# Reading a minibinder's interface with a Phd/YefM antitoxin

A tyrosine sits in the loop between two target helices, midway along a site that runs from an acidic stretch to a patch of leucines, alanines and arginines. The target is a type II toxin-antitoxin system Phd/YefM family antitoxin from Coriobacteriales, and its partner is an 87-residue helical minibinder. All structures and binding effects here are computed, not measured in a laboratory.

Target sequence: MRIVSSKTLRNDYSAVVADAHECGEPIFVTRNGAEDLVVMSHEAFLARERMLDERAAVLEAEADYRLRGVSYGLDDAASMLRAARSAQGVA

Starting binder: MSESQEAFLPFLMLMRALFYRILITAKDPEKSYRKIMELAYQIKEELEEDIERVEDPEEREALREMLEDAYERMTATLYEILKEKMQ

In silico complex, binder last:
């Protein structure tokens, strides 16, 4: 866990930026000895968001089964995906 | 994000949602996993063909990166689901 003061962030911004990119982990910023901000690279933030989204997608699939008890056949999925592909017209 | 990219993301999300659901509910997870991976690869190839028809090379490359990232994450997640079901 990386912790810096707000003074350090202000006075040594380039060093904090370099550390954020090198580590890939959040840097916690304190103000008057209390937790105030979290700083991370844009890439690290997006990676975290993607990881959380993947975990949410798995949990939703589990919850859907528990609530509805409906399962899909693979042929049904193939049909749905190909229909969706045609409707979207990526090109 | 371009109009093509905005349409592409919901498709990729639908694909993973269907595959995760099918594997989670599978009676025979190993067999289901193999069939899912076969279909996932076929769909990936079809999407790559669609992407090749995009005229703007920067948009084409952005769509390729979206597809590769989504495919890699989805296949890793499917394997994790399989491992959990076999315990």
């Amino acid at each position: 866990m990386r912790i810096v003061s707000s003074k350090t962030l202000r006075n040594d911004y380039s060093a904090v930026v370099a550390d954020a990119h090198e580590c890939g982990e959040p840097i916690f910023v304190t103000r008057n000895g209390a937790e105030d901000l979290v700083v991370m690279s844009h890439e690290a933030f997006l990676a975290r968001e993607r990881m959380l989204d993947e975990r949410a997608a798995v949990l939703e699939a589990e919850a859907d089964y528990r609530l509805r008890g409906v399962s899909y056949g693979l042929d049904d999925a193939a049909s749905m995906l190909r229909a969706a592909r045609s409707a979207q017209g990526v090109a | 994000m371009s109009e093509s990219q905005e349409a592409f993301l919901p498709f990729l999300m639908l694909m993973r949602a269907l595959f995760y659901r099918i594997l989670i509910t599978a009676k025979d997870p190993e067999k289901s996993y193999r069939k899912i991976m076969e279909l996932a690869y076929q769909i990936k190839e079809e999407l790559e063909e669609d992407i090749e028809r995009v005229e703007d090379p920067e948009e084409r490359e952005a769509l390729r990166e979206m597809l590769e990232d989504a495919y890699e994450r989805m296949t890793a997640t499917l394997y994790e689901i399989l491992k959990e079901k076999m315990q």

Each trial mutates the baseline, meaning the best binder so far, and only improvements carry forward.

## The acidic stretch and central loop

Trial 1. Does p.Arg73Asp undermine what the baseline already does well?

Prediction: Yes, it undermines it. Arg73, on binder helix 3, forms a salt bridge with target Glu54 and lies against Arg50. The variant cannot be placed reliably, perhaps because Glu54 repels aspartate.

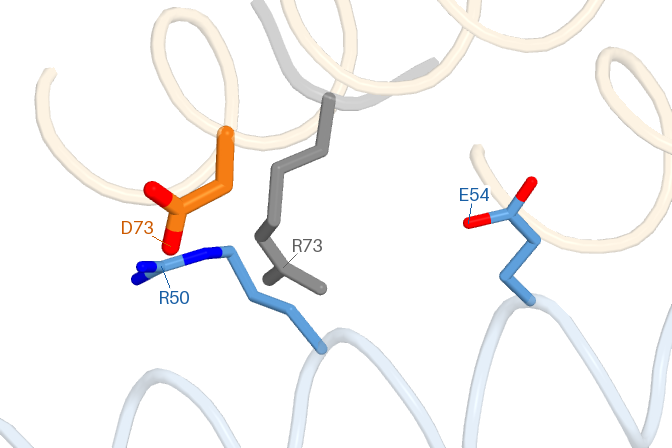
Mutation p.Arg73Asp, with the old side chain gray, the new one orange, and target Arg50 and Glu54 blue. In every panel, a dashed line is a polar contact in that particular model; the text follows the consensus of the predictions, so the two can differ.

Trial 2. Is p.Arg21His affinity-enhancing, affinity-reducing or neutral?

Prediction: Neutral. On binder helix 1, histidine gives up arginine's salt bridge to target Asp64 and hydrogen bond to the Val70 backbone. It still touches Tyr72, and a new bond to the Ala61 backbone may compensate.

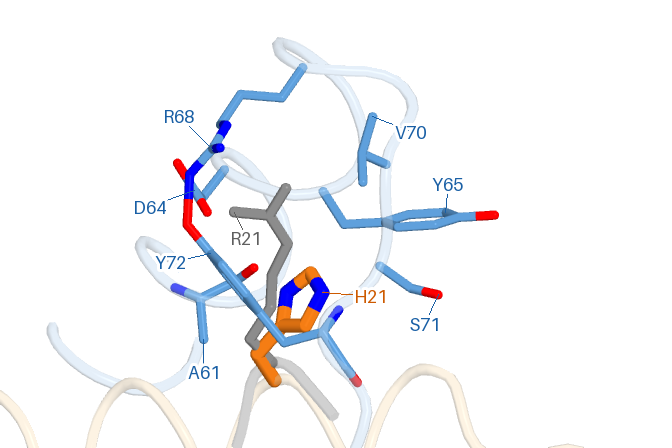
Mutation p.Arg21His near target Ala61, Asp64, Val70 and Tyr72.

Trial 3. Keep or toss p.Phe11Ser with p.Ile24Lys and p.Thr25His?

Prediction: Toss; modelled binding worsens greatly. Along binder helix 1, Phe11 covers the target's Leu81 patch, Ile24 meets Ala61 and Glu62, and Thr25 meets Tyr65. No dependable complex emerges. Lost hydrophobic packing is plausible, but no single mutation can be blamed.

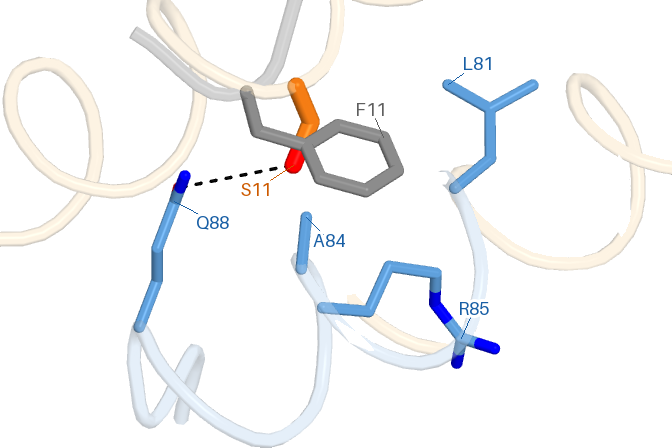
Mutation p.Phe11Ser near target Leu81, Ala84, Arg85 and Gln88.

## The target's C-terminal helix

Trial 4. Does p.Phe11Ile undercut the baseline?

Prediction: No, it builds on it and becomes the baseline. Isoleucine keeps target Ala84, Arg85 and Gln88 while trading Leu81 for Val90, and binder Pro10 reaches Gln88. The branched side chain may fit better, although binder helix 2 loses some contact.

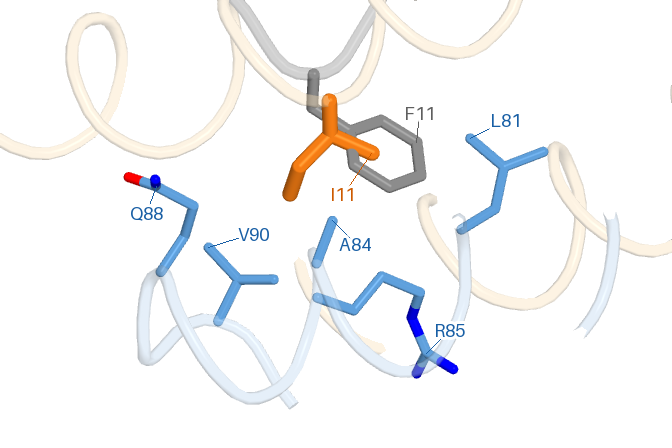
Mutation p.Phe11Ile near target Leu81, Arg85 and Val90.

Trial 5. Does p.Glu6Ser enhance affinity, reduce it or neither?

Prediction: Neither. Both side chains, early in binder helix 1, only graze target Gln88, so little seems to be at stake.

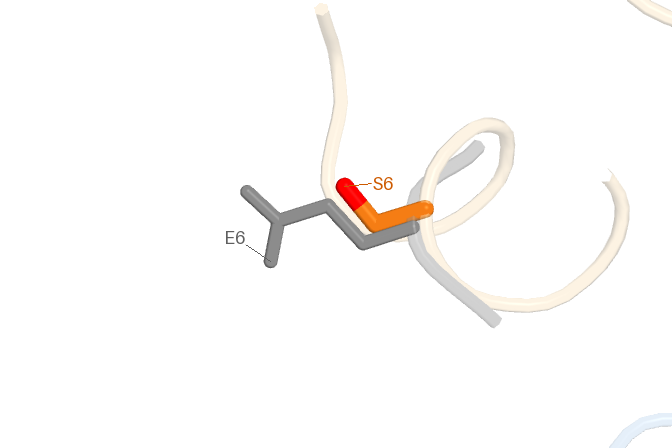
Mutation p.Glu6Ser, with no target residue close enough to draw.

Trial 6. Keep or toss p.Gln42Arg, binding-wise?

Prediction: Either; expected binding is about the same. Gln42, on binder helix 2, only brushes target Arg82 in this baseline, and arginine finds no lasting partner.

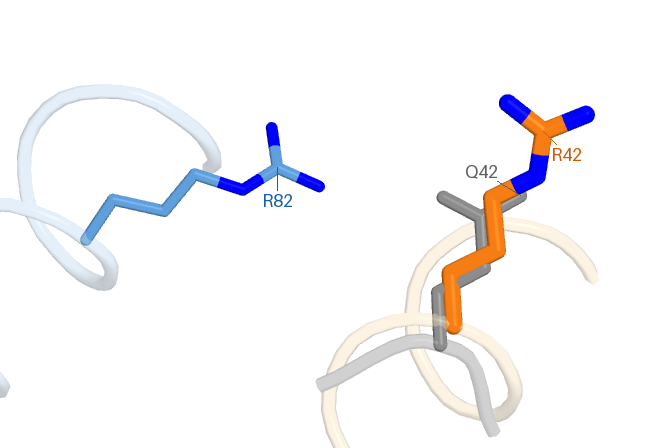
Mutation p.Gln42Arg beside target Arg82.

Trial 7. Does p.Ile11Gly weaken the baseline's hold?

Prediction: Yes, it weakens it. Isoleucine's packing against target Ala84, Arg85, Gln88 and Val90 gives way to glancing contact with Leu81 and Gln88. Glycine probably leaves this surface uncovered and may also loosen the binder helix.

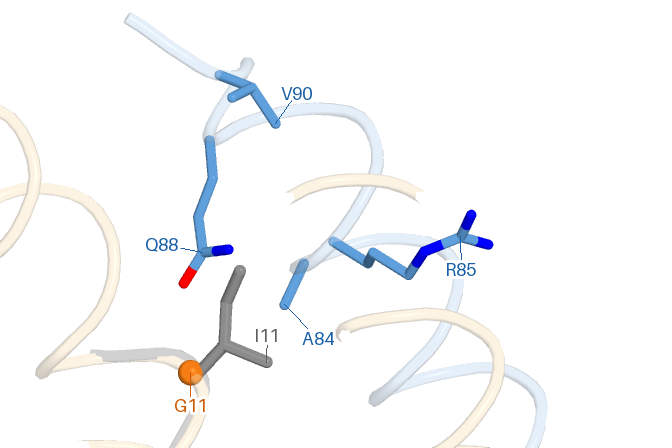
Mutation p.Ile11Gly near target Ala84, Arg85, Gln88 and Val90.

## The target helix from Arg50 to Tyr65

Trial 8. Is p.Thr25Phe affinity-enhancing, affinity-reducing or neutral?

Prediction: Affinity-reducing. Both residues, at the end of binder helix 1, rest on target Tyr65. The contacts offer no clear explanation, though the ring may be too bulky here.

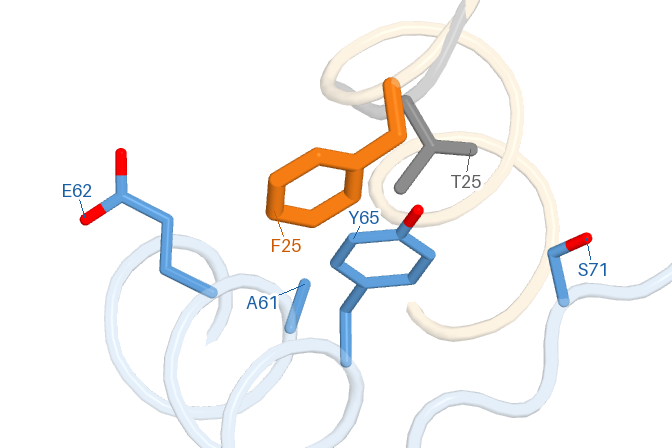
Mutation p.Thr25Phe near target Ala61, Glu62, Tyr65 and Ser71.

Trial 9. Keep or toss p.Arg73Met?

Prediction: Either; computed binding holds steady. Methionine preserves packing on target Arg50 and Glu54, shedding both the salt bridge to Glu54 and the like-charge encounter with Arg50. Those changes may cancel, whereas aspartate brings a repulsion of its own.

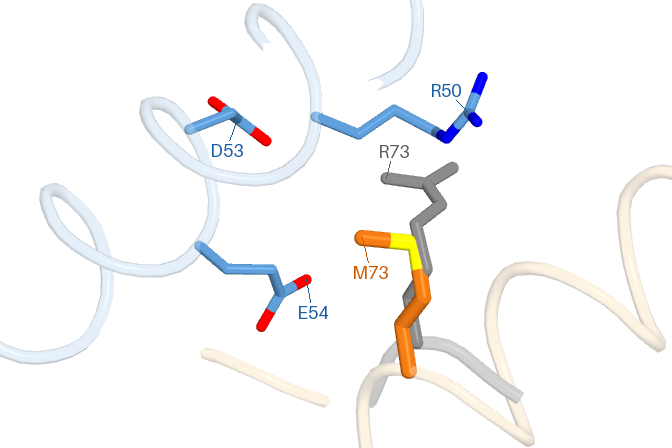
Mutation p.Arg73Met near target Arg50, Asp53 and Glu54.

Trial 10. Does p.Tyr20His undermine the baseline?

Prediction: Yes, severely. Tyr20, on binder helix 1, hydrogen-bonds to target Glu54 and covers Ala57 and Val58. With histidine, the binding arrangement is uncertain. Its shorter, more polar ring probably cannot do both jobs.

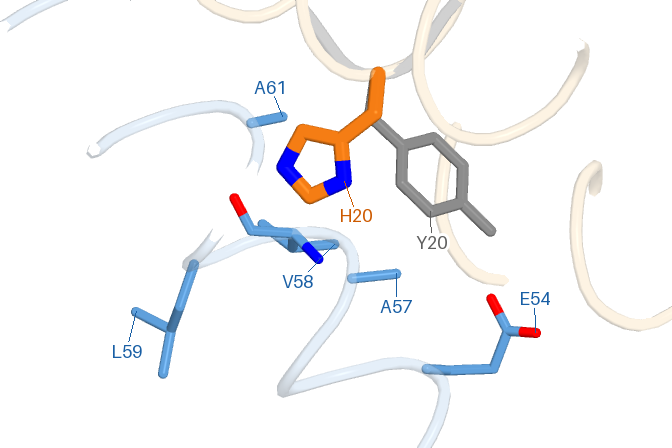
Mutation p.Tyr20His, laid onto the earlier design's pose, near target Glu54, Ala57 and Val58.

Trial 11. How does p.Thr25Ala classify: affinity-enhancing, affinity-reducing or neutral?

Prediction: Affinity-enhancing, so it joins Ile11 in the baseline. Alanine retains threonine's contact with target Tyr65, while contacts elsewhere are both gained and lost. Its small size and preference for helices may help, consistent with phenylalanine's poorer showing.

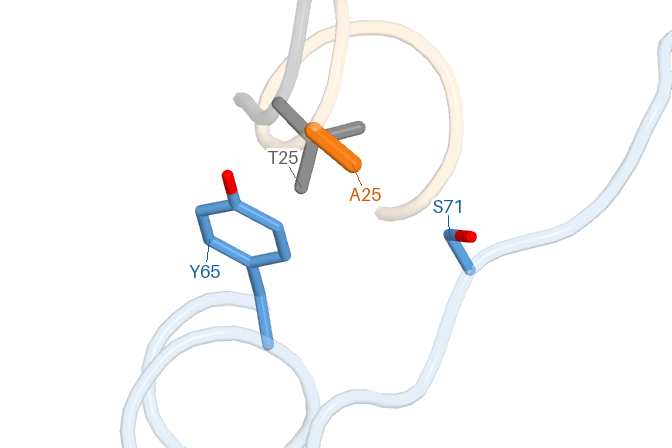
Mutation p.Thr25Ala beside target Tyr65 and Ser71.

## The hydrophobic center and the rim

Trial 12. Is p.Glu6Arg one to keep or toss?

Prediction: Either; modelled binding hardly moves. Neither side chain engages the target steadily, which probably explains why reversing the charge is tolerated.

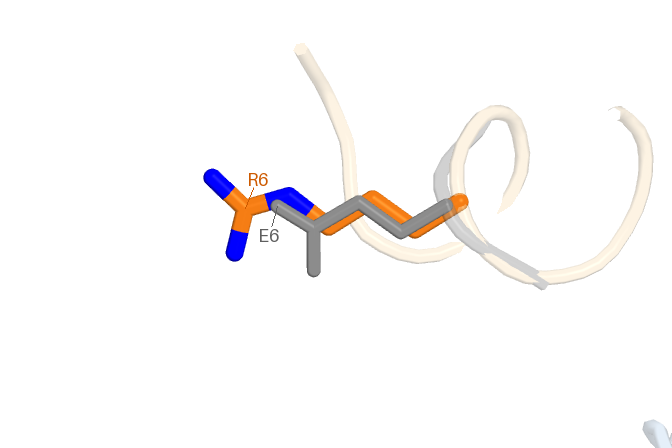
Mutation p.Glu6Arg, with no target residue near enough to show.

Trial 13. Do p.Met15Leu, p.Leu18Val and p.Arg73Lys together undermine the baseline?

Prediction: Yes, they do. Binder Leu18 nestles among target Tyr72, Ala77, Met80 and Leu81, but the shorter valine reaches only Ala77. Binder position 15 keeps target Leu81, while position 73 keeps Arg50 and loses Glu54. Thinner central packing is a likely cause, though this trial does not isolate it.

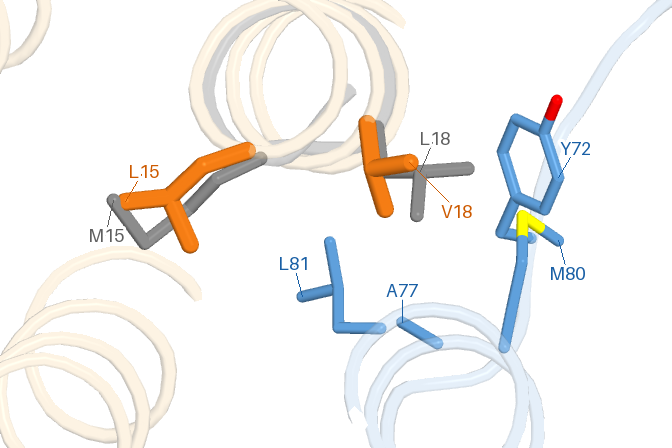
Mutations p.Leu18Val and p.Met15Leu near target Tyr72, Ala77, Met80 and Leu81.

Trial 14. Does p.Ile24Asn raise affinity, lower it or leave it alone?

Prediction: It lowers it. Binder Ile24 spans target Ala61, Glu62 and Tyr65, whereas asparagine touches only Glu62. A polar amide seems a poor substitute for that hydrocarbon surface.

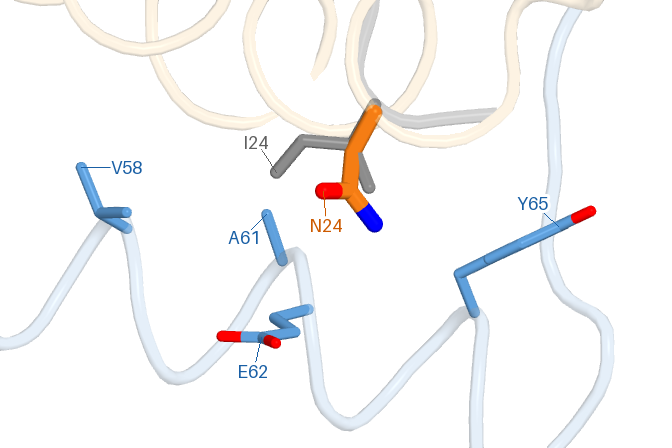
Mutation p.Ile24Asn near target Ala61, Glu62 and Tyr65.

Trial 15. Keep or toss p.Asp50Trp?

Prediction: Either; expected binding is similar. On binder helix 2, tryptophan forfeits the salt bridge to target Arg85 but still leans on Val90. Binder Glu46 also pairs with Arg85, which may cushion the loss.

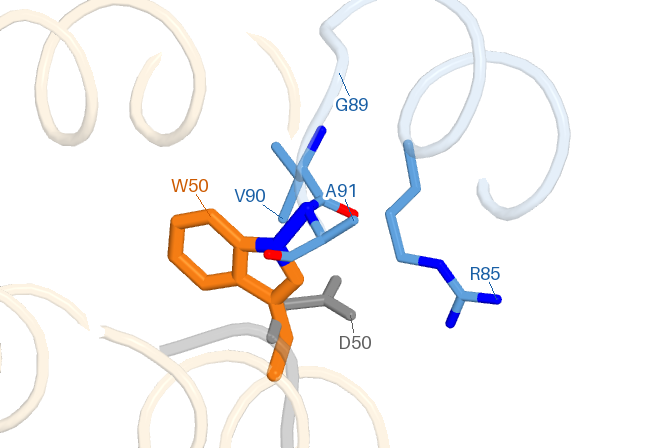
Mutation p.Asp50Trp near target Arg85 and Val90.

Trial 16. Do p.Ala7Lys, p.Phe8Leu and p.Ile11Phe together set the baseline back?

Prediction: No, the variant keeps pace. Binder Lys7 settles against target Gln88, which alanine only skims, and Leu8 preserves contact with Val90. Binder position 11 exchanges target Gln88 for Leu81. Since isoleucine outranks phenylalanine in the earlier single swap, the other changes may offset a cost.

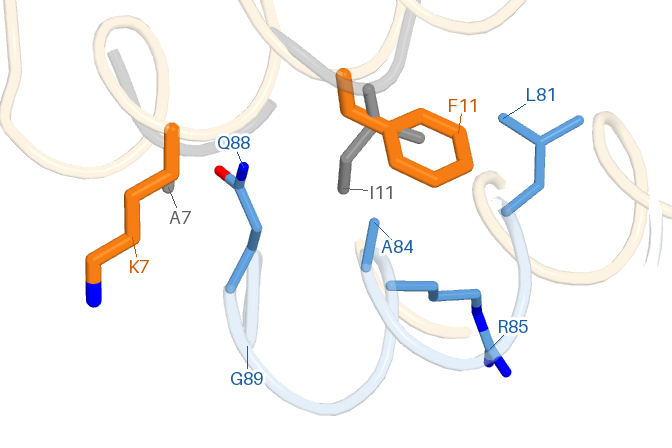
Mutations p.Ile11Phe and p.Ala7Lys near target Leu81, Arg85 and Gln88.

## The Tyr72 loop and its flanks

Trial 17. Is p.Arg21Tyr affinity-enhancing, affinity-reducing or neutral?

Prediction: Affinity-reducing. Tyrosine keeps target Ala61 and Tyr72, adds Val70, and replaces the Asp64 salt bridge with a hydrogen bond. Histidine loses that bridge without penalty, so the larger ring's fit is a likelier problem than the missing charge.

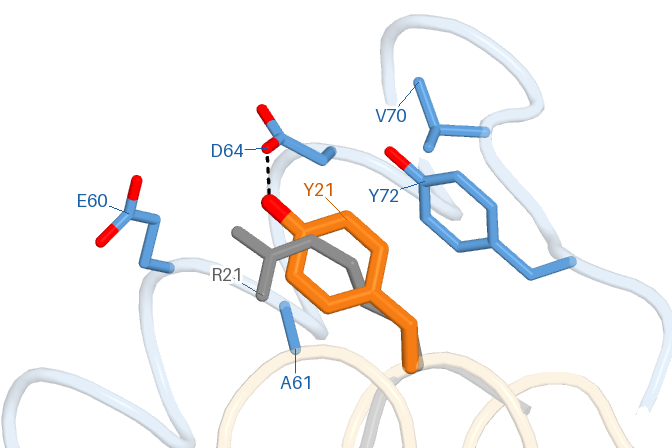
Mutation p.Arg21Tyr near target Ala61, Asp64, Val70 and Tyr72.

Trial 18. Keep or toss p.Ala7Lys with p.Arg21Asn and p.Ile43Tyr?

Prediction: Keep; computed binding improves, and all three enter the baseline. Binder Asn21 drops the salt bridge to target Asp64 but hydrogen-bonds to the backbone of Val70 and Tyr72, a natural role for an amide beside a loop. On binder helix 2, Tyr43 shifts packing from target Arg82 to Arg85, retains Leu81 and bonds to its backbone. Binder Lys7 reaches target Val90. Together these gains may outweigh lost polar contacts with target Arg82, but individual credit remains unresolved.

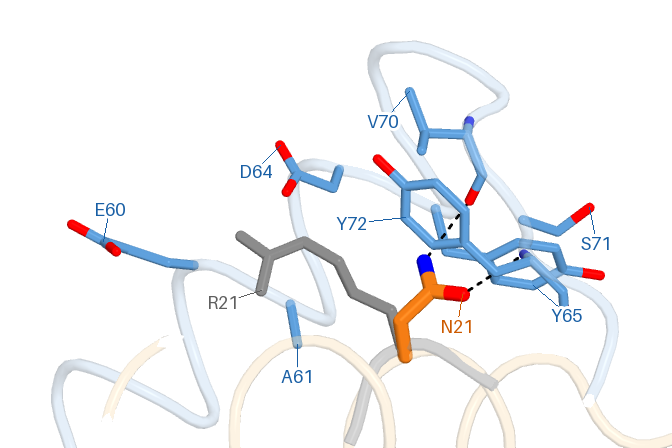
Mutation p.Arg21Asn near target Asp64, Val70 and Tyr72.

Trial 19. Do p.Arg16Lys, p.Tyr20Asp and p.Ile22His together undermine the baseline?

Prediction: Yes, severely, leaving no trustworthy model of the complex. In the baseline, binder Arg16 forms salt bridges with target Asp53 and Glu54, Tyr20 bonds to target Glu54, and Ile22 lies against target Tyr72 and Leu74. Aspartate may be repelled and histidine may spoil hydrophobic packing, but the effects cannot be separated.

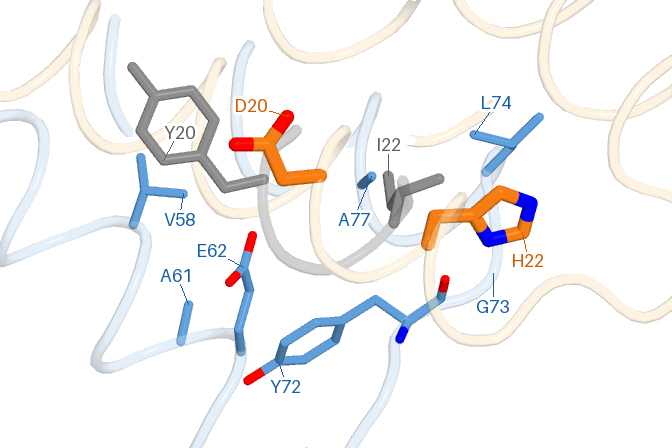
Mutations p.Ile22His and p.Tyr20Asp near target Val58, Ala61, Tyr72 and Leu74.

## The whole interface

The best design comes from trial 18 and carries p.Ala7Lys, p.Phe11Ile, p.Arg21Asn, p.Thr25Ala and p.Ile43Tyr. It is predicted to bind far better than the start, with a confidently modelled interface.

Final binder: MSESQEKFLPILMLMRALFYNILIAAKDPEKSYRKIMELAYQYKEELEEDIERVEDPEEREALREMLEDAYERMTATLYEILKEKMQ

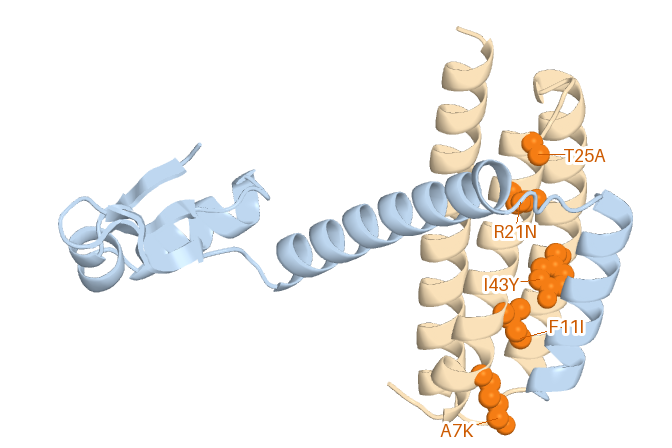
The final complex, with the target pale blue, the binder pale orange and side chains that differ from the start as orange spheres.

The predictions favor an interface carried by binder helix 1: isoleucine at 11 and 24 for hydrophobic packing, tyrosine at 20 to combine packing with a hydrogen bond, and a small alanine at 25. Binder Leu18 and Ile22 cover the hydrophobic center and Arg16 meets the acidic stretch, though these are tested only in combinations. Binder Lys7, Asn21 and Tyr43 are favored as a set, the latter two bonding to target backbone. Positions 6, 42 and 50 tolerate the substitutions tried, and 73 accepts methionine.

The predictions disfavor glycine at binder position 11, histidine at 20, asparagine at 24, large aromatic rings at 21 or 25, and aspartate at 73 facing target Glu54.